Redesigning a nanobody against a DUF721 domain-containing protein, one candidate at a time

The target is a bacterial DUF721 domain-containing protein.

Target sequence: MEPIAEIIRRVLSRKGLEKGIKEAEVLGKWPQIAGTVLANHAEAVAIEKGILFLRVMDSAWRNELSLLSEELIKKINDDFGEKRVNRIHLI

Starting nanobody, numbered sequentially along the chain shown: EVQLQASGGGLVQPGGSLRLSCAASGIPVSKYLMSWYRQAPGKQREVVATIGRRGFTRYQDSVEGRFTISRDMAKNTVYLQMNSLKPEDTAVYFCNALNVLNEDLNYWGQGTQVTVSS

Predicted complex (target, then binder):
């Protein structure tokens, strides 16, 4: 017999798991979405609260990517057909 | 129609200088990663110089200090100033425009011959 509280807890845990899966999908598809040039200069390391964290080793490319941020967000979200990223943060 | 028209090549003595021009139409050079490539007979095409949308520049080690890539937004043109030319700089030089957000947008100009010979 399963109490209603445990059913609710499992549903909420599935929502948390689904969010984690969707975030992992963005990180996993990053090289494909970004293309060869950007993927060679920027690594997608994490997503938190819709913020995509990119590690960029080259300061000139950090400056280039800051110019491209809005277009890149649109490209990512268009690829998934829904909003997965709302901001890019360069580390 | 996108066109990249490369010009300014020629025959020059070692130690001489040339300025190559790549006039673009159909795209604004300011929105593309612009590069000069060269290809010597029997060799693979190699990147020589690149200028980014924000203006950063990068050079192949063998030309750094001798070549300068630049652009003129009003003329929609990219340049390669080549100084202290050496026989090993002899090649056909090509300009390239790449959209880093959509790599299907990758355009090549026709080459211009540079020959460095005494």
């Amino acid at each position: 017999m399963e109490p209603i509280a445990e059913i609710i807890r499992r549903v909420l845990s599935r929502k948390g798991l689904e969010k984690g899966i969707k975030e992992a999908e963005v990180l996993g598809k990053w090289p494909q979405i970004a293309g060869t040039v950007l993927a060679n200069h920027a690594e997608a390391v994490a997503i938190e609260k819709g913020i995509l964290f990119l590690r960029v080793m080259d300061s000139a490319w950090r400056n280039e990517l800051s110019l491209l941020s809005e277009e890149l967000i649109k490209k990512i979200n268009d690829d998934f057909g829904e909003k997965r990223v709302n901001r890019i943060h360069l580390i | 129609e996108v066109q990249l028209q490369a010009s300014g090549g020629g025959l020059v003595q070692p130690g001489g200088s040339l300025r190559l021009s790549c006039a673009a139409s159909g795209i604004p050079v300011s929105k593309y990663l612009m590069s000069w490539y060269r290809q010597a007979p029997g060799k693979q095409r190699e990147v020589v110089a690149t200028i980014g949308r924000r203006g950063f520049t990068r050079y192949q080690d063998s030309v750094e200090g001798r070549f300068t890539i630049s652009r003129d937004m009003a003329k929609n043109t990219v340049y390669l100033q080549m100084n202290s030319l050496k026989p090993e700089d002899t090649a056909v030089y090509f300009c390239n425009a790449l959209n880093v957000l959509n790599e299907d947008l990758n355009y090549w100009g026709q080459g211009t011959q540079v020959t460095v010979s005494s």

Every structure and every outcome below comes from computation, and none has been tested by experiment.

1. The first candidate carries L101A/E103V, two mutations in CDR3. It is strongly disfavored by the calculation, so the parent sequence stays as it is. In the parent, L101 sits against target residues L68, E71 and L72, and its backbone hydrogen-bonds to K75. E103 touches G35 and T36, and its side chain hydrogen-bonds to T36 and to the backbone of T36 and V37. The variant has no dependable modelled placement, so its new contacts are unknown. A likely reason is lost chemistry: alanine offers less nonpolar surface than leucine, and valine cannot hydrogen-bond through its side chain.

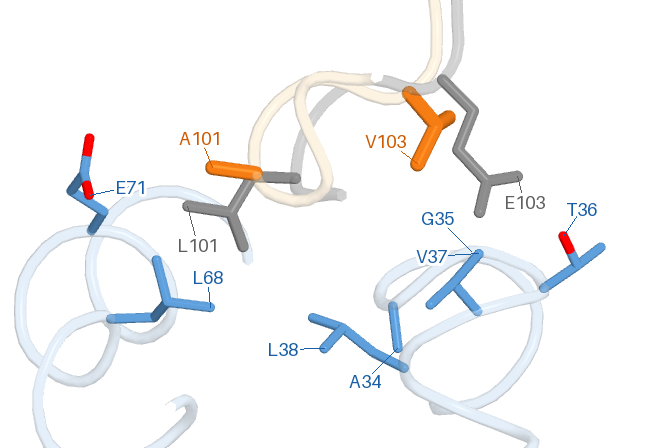
L101A/E103V laid onto the parent's pose, with the old side chains in gray, the new ones in orange, and target residues including T36, V37, L68 and E71 in blue. In every panel, a dashed line is a polar contact in that particular model; the text goes by what most predictions agree on, which may be fewer bonds.

2. The next candidate is L33M/F56V, pairing a CDR1 mutation with one in CDR2. It performs about as well as the parent in silico, and the parent is kept. L33 rests on the target's W61, while F56 covers A60, W61 and E64. In the new model, M33 touches all three of those residues and V56 shifts to N63. R54 loses its contacts with E64, and V100 loses V37. The even result may reflect one nonpolar side chain taking over surface that another gives up.

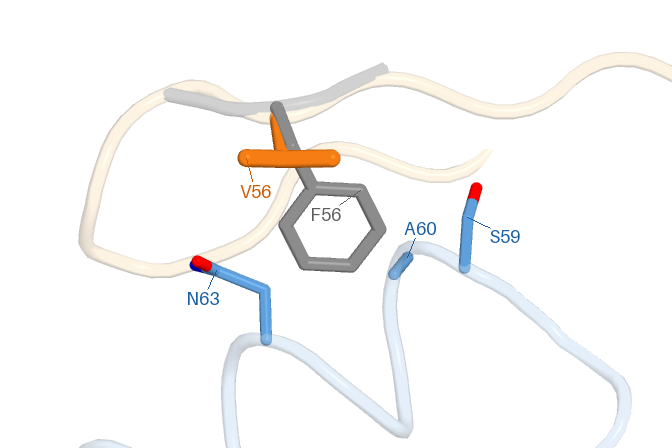
F56V, with the parent binder laid onto the new pose, near target residues S59, A60 and N63.

3. G52N/R58K places both of its mutations in CDR2. The candidate is predicted to destabilize the complex by a large margin, and the parent sequence carries on. G52 makes only marginal contact with the target's E64, and R58 forms a salt bridge with D58. No trustworthy pose emerges for the pair. Lysine keeps the positive charge at position 58, so charge alone does not account for the result. The larger, polar asparagine in place of glycine may be part of the problem, but the two mutations were not separated.

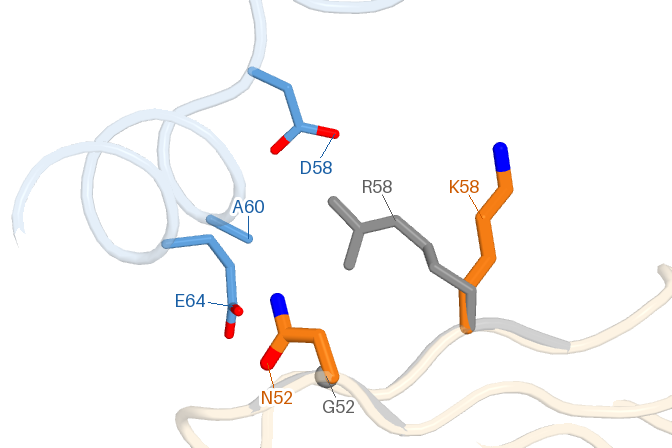
G52N/R58K laid onto the parent's pose, near target residues D58, A60 and E64.

4. R53K/G55R changes two more CDR2 positions. This candidate underperforms in silico, plainly rather than drastically, and the parent is retained. R53 touches the target's L67, forms a salt bridge with E71, and hydrogen-bonds to E64 through its backbone. G55 only grazes E64. The model gives no reliable position for the variant. Lysine preserves the charge at 53, so a more likely source of trouble is the bulk of arginine where glycine had been, though this pair cannot prove it.

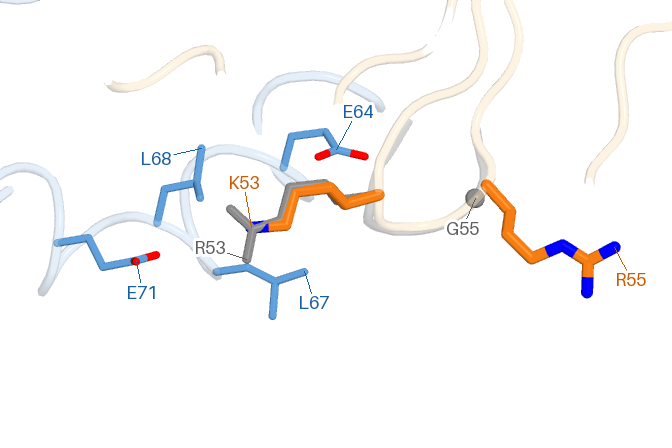
R53K/G55R beside target residues E64, L67, L68 and E71.

5. G52R/V100L joins a CDR2 mutation to a CDR3 one. It is strongly disfavored by the calculation, leaving the parent unchanged. V100 lies against V37 and L38 of the target, and G52 sits at the edge of E64. The modelled complex is too uncertain to show where the new side chains go. Leucine is as nonpolar as valine and only slightly larger, so polarity cannot explain a failure at position 100. Arginine is far bulkier than glycine, which makes crowding at position 52 a reasonable suspicion, but no more than that.

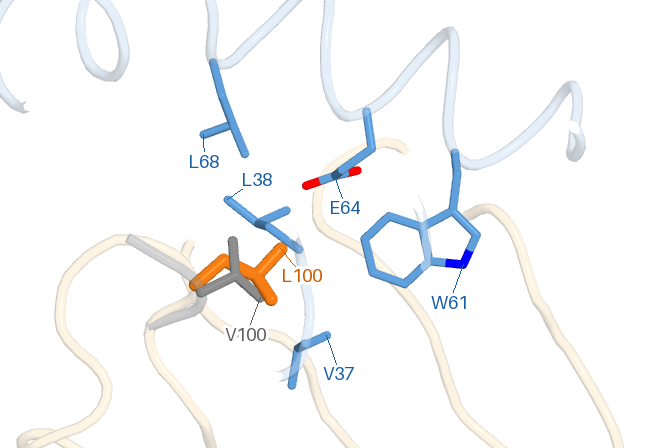
V100L near target residues V37, L38, W61, E64 and L68.

6. L101E/E103M changes two CDR3 positions. The candidate falls far behind the parent in silico, and the parent stays. L101 occupies a largely nonpolar site beside the target's L68 and L72, with the acidic E71 also in contact. E103 supplies hydrogen bonds to T36 and to the backbone of T36 and V37. The calculation finds no settled arrangement for the variant. One plausible reason is charge: E101 brings a negative side chain toward E71, while M103 removes the negative charge that position 103 had.

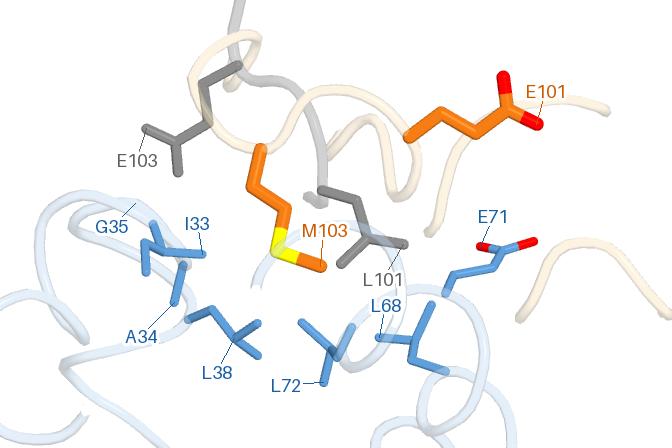
L101E/E103M near target residues A34, G35, L38, L68, E71 and L72.

7. R53K/R58H replaces two CDR2 arginines. It scarcely changes the prediction, and the parent sequence remains in place. K53 keeps the backbone hydrogen bond to the target's E64, but its salt bridge moves from E71 to E64 and its contact with L67 disappears. H58 exchanges the salt bridge with D58 for packing against that residue and a hydrogen bond to the backbone of S59. R54 loses its contacts with E64, while L33 gains one. The near-tie may reflect the positive charge at 53 finding another acidic partner.

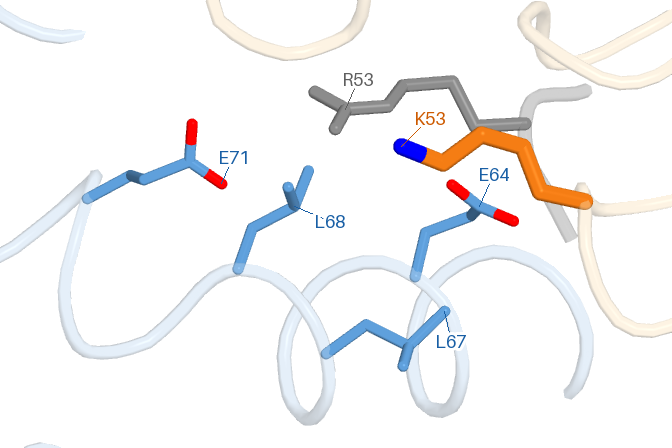
R53K beside target residues E64, L67, L68 and E71.

8. G52D/R54K is another CDR2 pair. It is predicted to destabilize the complex strongly, so the parent goes forward unaltered. R54 is heavily engaged with the target: it touches N63, E64 and L67, hydrogen-bonds to N63, and forms a backbone hydrogen bond to E64. G52 barely reaches E64. There is no firm pose from which to read new contacts. Lysine retains the charge at 54, whereas aspartate, like the asparagine and arginine tried earlier at 52, is larger and more polar than glycine. That may be the costlier change, but the pair leaves it open.

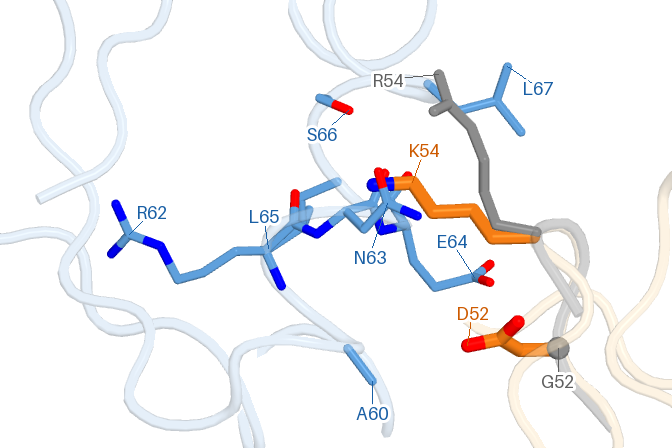
G52D/R54K laid onto the parent's pose, near target residues A60, N63, E64 and L67.

9. R54A/F56A trims two large CDR2 side chains. The candidate is favored by the calculation, clearly so, and becomes the new parent sequence. A54 still touches the target's N63 and E64 and keeps its backbone hydrogen bond to E64, though contact with L67 and the side-chain hydrogen bond to N63 are gone. A56 gives up W61 but gains a backbone hydrogen bond to E64, as does G55. L33 now meets V37, and V100 adds L68. Smaller side chains may let this loop fit more closely. The two mutations' separate contributions are unknown.

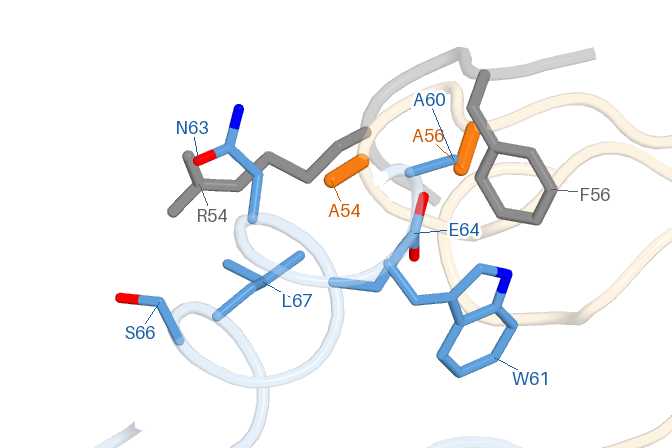
R54A/F56A near target residues A60, W61, N63, E64 and L67.

10. A54P/V100K mutates one residue in CDR2 and one in CDR3. It is heavily disfavored in silico, and the parent with A54 and A56 is kept. A54 contacts the target's N63 and E64, while V100 is surrounded by the nonpolar residues V37, L38 and L68. The new complex is not modelled with any certainty. Lysine's charge is a poor match for that nonpolar site, which probably contributes, although the effect of proline at 54 cannot be separated from it.

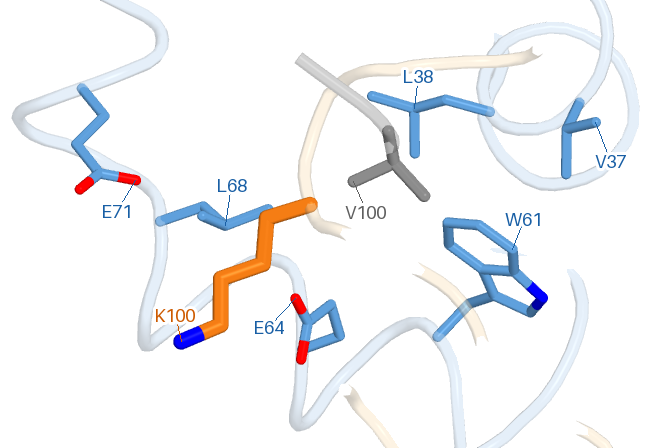
V100K near target residues V37, L38, W61, E64, L68 and E71.

11. K31R/G52A combines a CDR1 mutation with one in CDR2. It outperforms the parent in silico by a plain margin and replaces it. K31 has no steady contact with the target, whereas R31 forms a salt bridge with E71. A52 touches W61 and E64, where glycine made only fleeting contact with E64. The gain is consistent with an added pairing of opposite charges and a small nonpolar contact, but nothing here shows how much each mutation contributes.

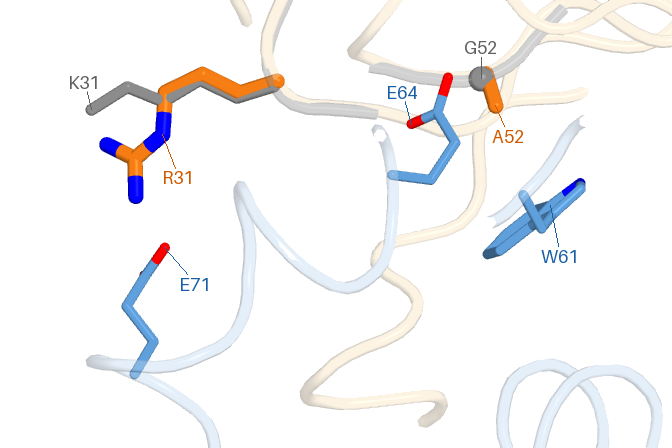
K31R/G52A near target residues W61, E64 and E71.

12. R53M/R58E replaces two CDR2 arginines. The candidate is predicted to stabilize the complex, again by a plain margin, and it becomes the parent sequence. M53 gives up the salt bridge with the target's E71 but still touches L68 and keeps its backbone hydrogen bond to E64. R58 had no steady contact in this parent, its earlier link to D58 having gone. E58 now touches H41 and hydrogen-bonds to it, despite lying close to the like-charged D58. The new polar partner may outweigh that repulsion, though M53 could equally be responsible for the gain.

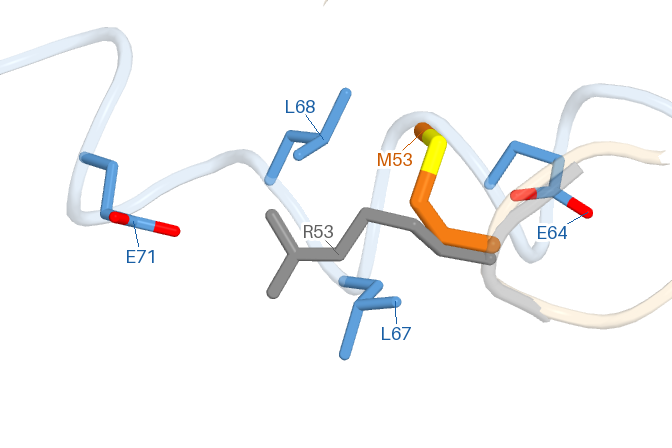
R53M beside target residues E64, L67, L68 and E71.

13. V100T/E103L alters two CDR3 residues. It is strongly disfavored by the calculation, and the parent is unchanged. V100 contacts the target's V37, L38 and L68, while E103 binds around G35, T36 and V37 through packing and side-chain hydrogen bonds. The variant's pose is too unsure to interpret. Leucine cannot replace the hydrogen bonds of the glutamate side chain, which is a probable part of the loss. Threonine, more polar than valine, may add to it.

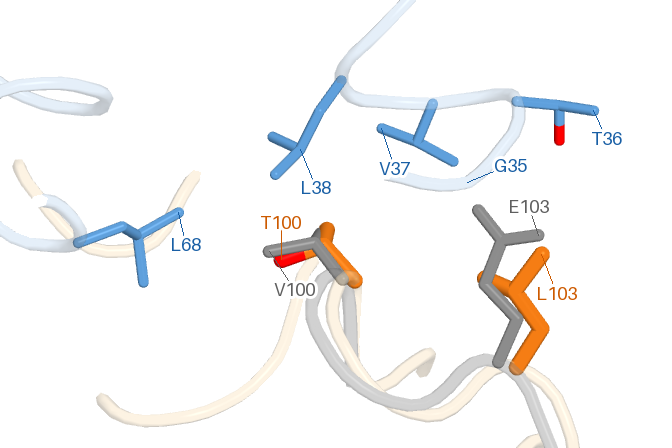
V100T/E103L near target residues G35, T36, V37, L38 and L68.

14. A52G/A54R returns two CDR2 positions to their starting residues. This candidate is predicted to be much weaker than its parent, which stays in place. G52 loses the contact with W61 and nearly all of that with E64. R54 keeps its backbone hydrogen bond to E64 and its contact with N63, and even regains L67. More contact at 54 therefore does not bring a better prediction. The small alanines seem to suit this surface better as a pair, but which reversal costs more is unresolved.

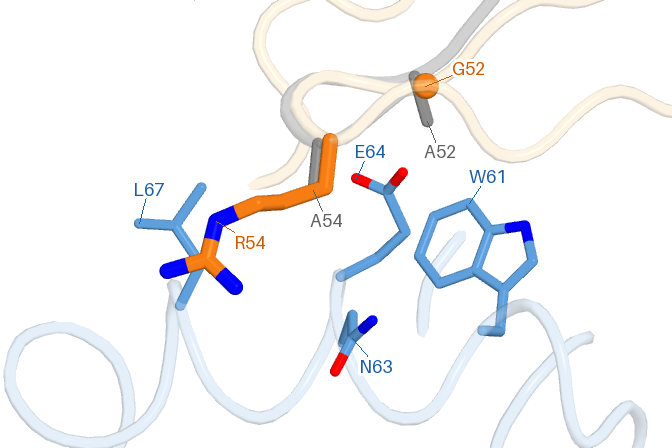
A52G/A54R near target residues W61, N63, E64 and L67.

15. A56G/L101Y pairs a CDR2 mutation with a CDR3 one. It ranks far below the parent in silico, and the parent is retained. A56 touches the target's A60 and E64, with a backbone hydrogen bond to E64. L101 lies against L68, E71 and L72, and its backbone reaches K75. No pose is clear enough to show what replaces these contacts. Tyrosine is larger and more polar than leucine, so a poor fit at 101 is plausible. Glycine's share at 56 remains unknown.

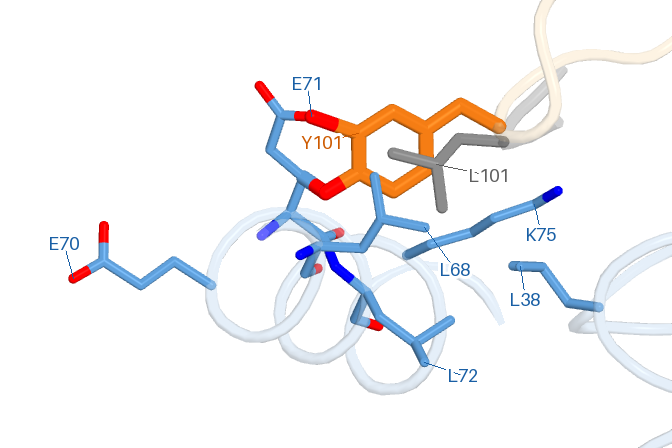
L101Y near target residues L38, L68, E71, L72 and K75.

16. L33V/L98Y changes CDR1 and CDR3 together. It is predicted to destabilize the complex severely, so the parent sequence stands. The shorter V33 no longer holds a steady contact with the target, where L33 had met V37. Y98 does pack against V37, which L98 hardly reached. Meanwhile E103 loses its packing on G35 and T36 and its hydrogen bond to the T36 side chain. That distant loss may matter more than the new tyrosine contact, but the model does not show which mutation causes it.

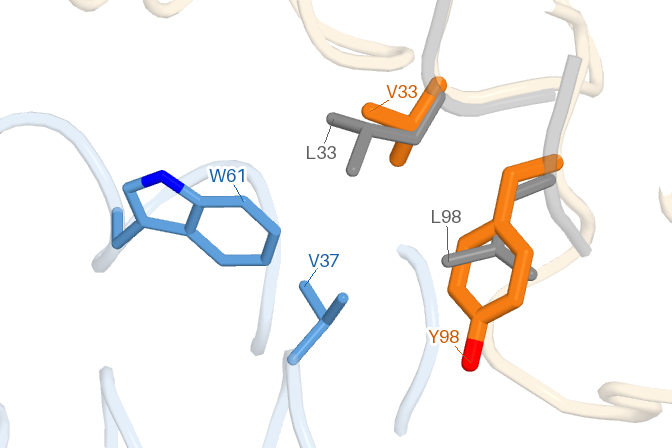
L33V/L98Y near target residues V37 and W61.

17. A56V/V100P also spans CDR2 and CDR3. It is disfavored by the calculation, plainly though not drastically, and the parent is kept. V56 preserves every contact of A56: packing on the target's A60 and E64, and the backbone hydrogen bond to E64. P100 still meets V37 and L38 but no longer L68. Elsewhere, A54 loses N63 and E58 loses its packing on H41. The reduced nonpolar contact at 100 fits the weaker prediction, without ruling out a cost from V56.

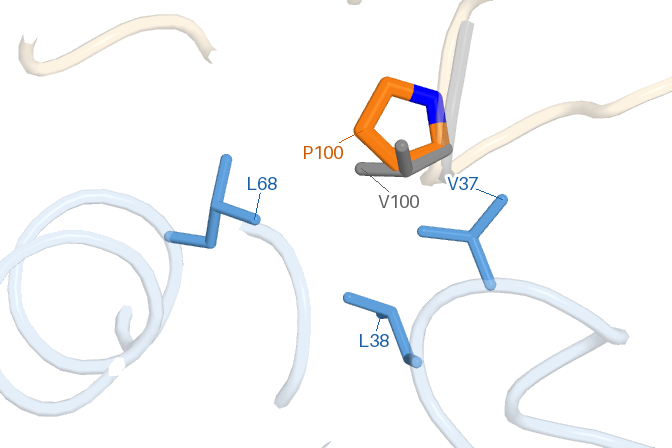
V100P near target residues V37, L38 and L68.

18. L33R/E103Q introduces a charge in CDR1 and removes one in CDR3. The candidate underperforms by a wide margin in silico, and the parent continues. R33 moves from V37 to W61 on the target. Q103 keeps hydrogen bonds to the backbone of T36 and V37 and adds one to A34, yet loses the hydrogen bond to the T36 side chain. A52 loses both of its contacts, with W61 and E64. Glutamine is close to glutamate in size, so the missing negative charge may matter, but R33 is an equally open explanation.

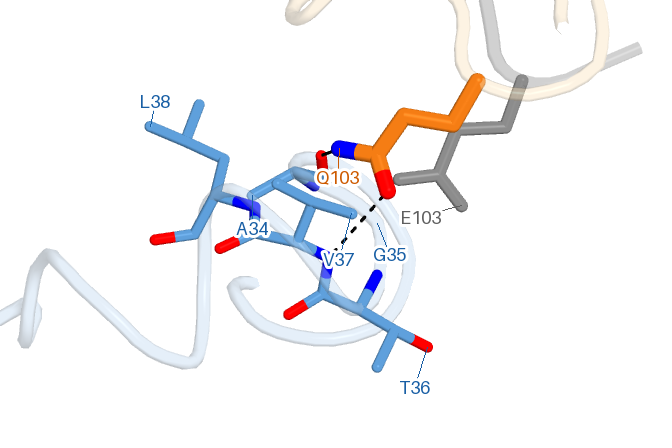
E103Q near target residues A34, G35, T36, V37 and L38.

19. L101F/E103Y places two aromatic residues in CDR3. It is strongly disfavored by the calculation, and the parent sequence is unchanged. F101 touches more of the target than L101 did, adding L38 and K75 to L68, E71 and L72, but the backbone hydrogen bond to K75 is lost. Y103 retains hydrogen bonds to the backbone of T36 and V37, without the packing on G35 and T36. V100 also loses L38 and L68. The larger aromatic rings may displace neighboring contacts, so broader contact at 101 does not rescue the prediction.

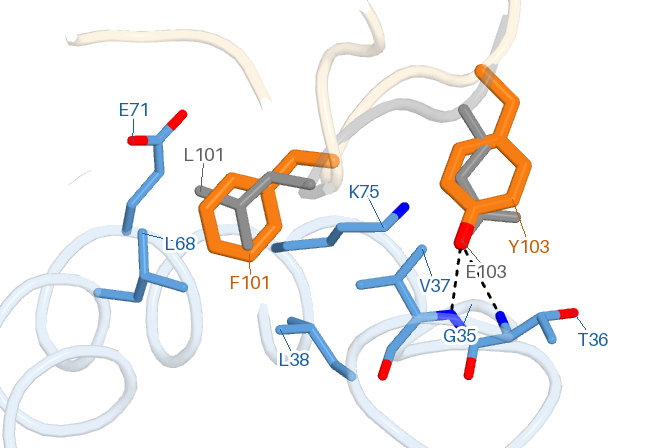
L101F/E103Y near target residues G35, T36, V37, L38, L68, E71 and K75.

The best design overall is the parent sequence left standing after these candidates. It combines K31R, G52A, R53M, R54A, F56A and R58E, and is strongly favored over the starting nanobody by the calculation.

Final nanobody sequence: EVQLQASGGGLVQPGGSLRLSCAASGIPVSRYLMSWYRQAPGKQREVVATIAMAGATEYQDSVEGRFTISRDMAKNTVYLQMNSLKPEDTAVYFCNALNVLNEDLNYWGQGTQVTVSS

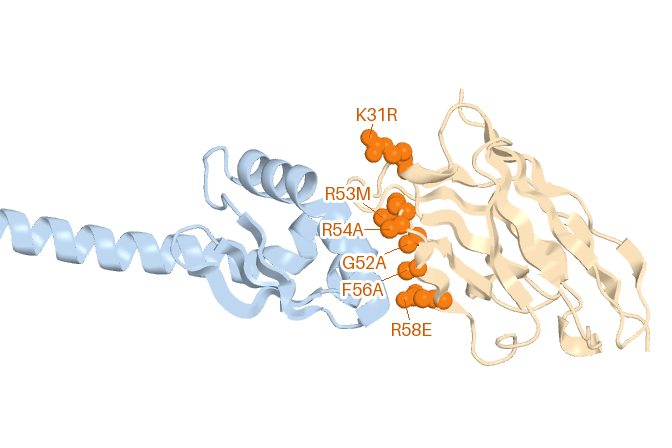
The whole final complex, with the target in pale blue, the binder in pale orange, and side chains that differ from the starting design shown as orange spheres.

What the predictions favor for this target is a CDR3 anchor beside a compact CDR2. In CDR3, V100 meets the target's nonpolar V37, L38 and L68, L101 lies along L68, E71 and L72, and E103 hydrogen-bonds around T36 and V37. Every replacement tried at these three positions belongs to a disfavored candidate. The safest reading is to keep a medium-sized nonpolar residue at 100, leucine at 101 and glutamate at 103. Because each replacement came with another mutation, the cost of any single one remains uncertain.

In CDR2, the predictions favor small side chains at 52, 54 and 56, where alanine sits close to E64 while the backbone at 54, 55 and 56 hydrogen-bonds to that same residue. Larger polar residues at 52 are best avoided, and glycine at 55 is worth keeping, since arginine there was part of a weaker candidate. Position 53 is more tolerant: lysine appears in both a neutral and a weaker pair, and methionine is in the final design, where it touches L68. At 58, glutamate can reach H41 even with D58 nearby.

In CDR1, a nonpolar residue of leucine's size looks sensible at 33. Methionine was neutral in its pair, while valine and arginine both appeared in much weaker ones. Arginine at 31 came in with a favored pair, but its salt bridge with E71 is not among the steady contacts of the final model, so its value is less certain. The broader lesson is that contact alone is a poor guide here: R54 and F101 both touch more of the target than the residues they replace, yet neither belongs to a favored candidate.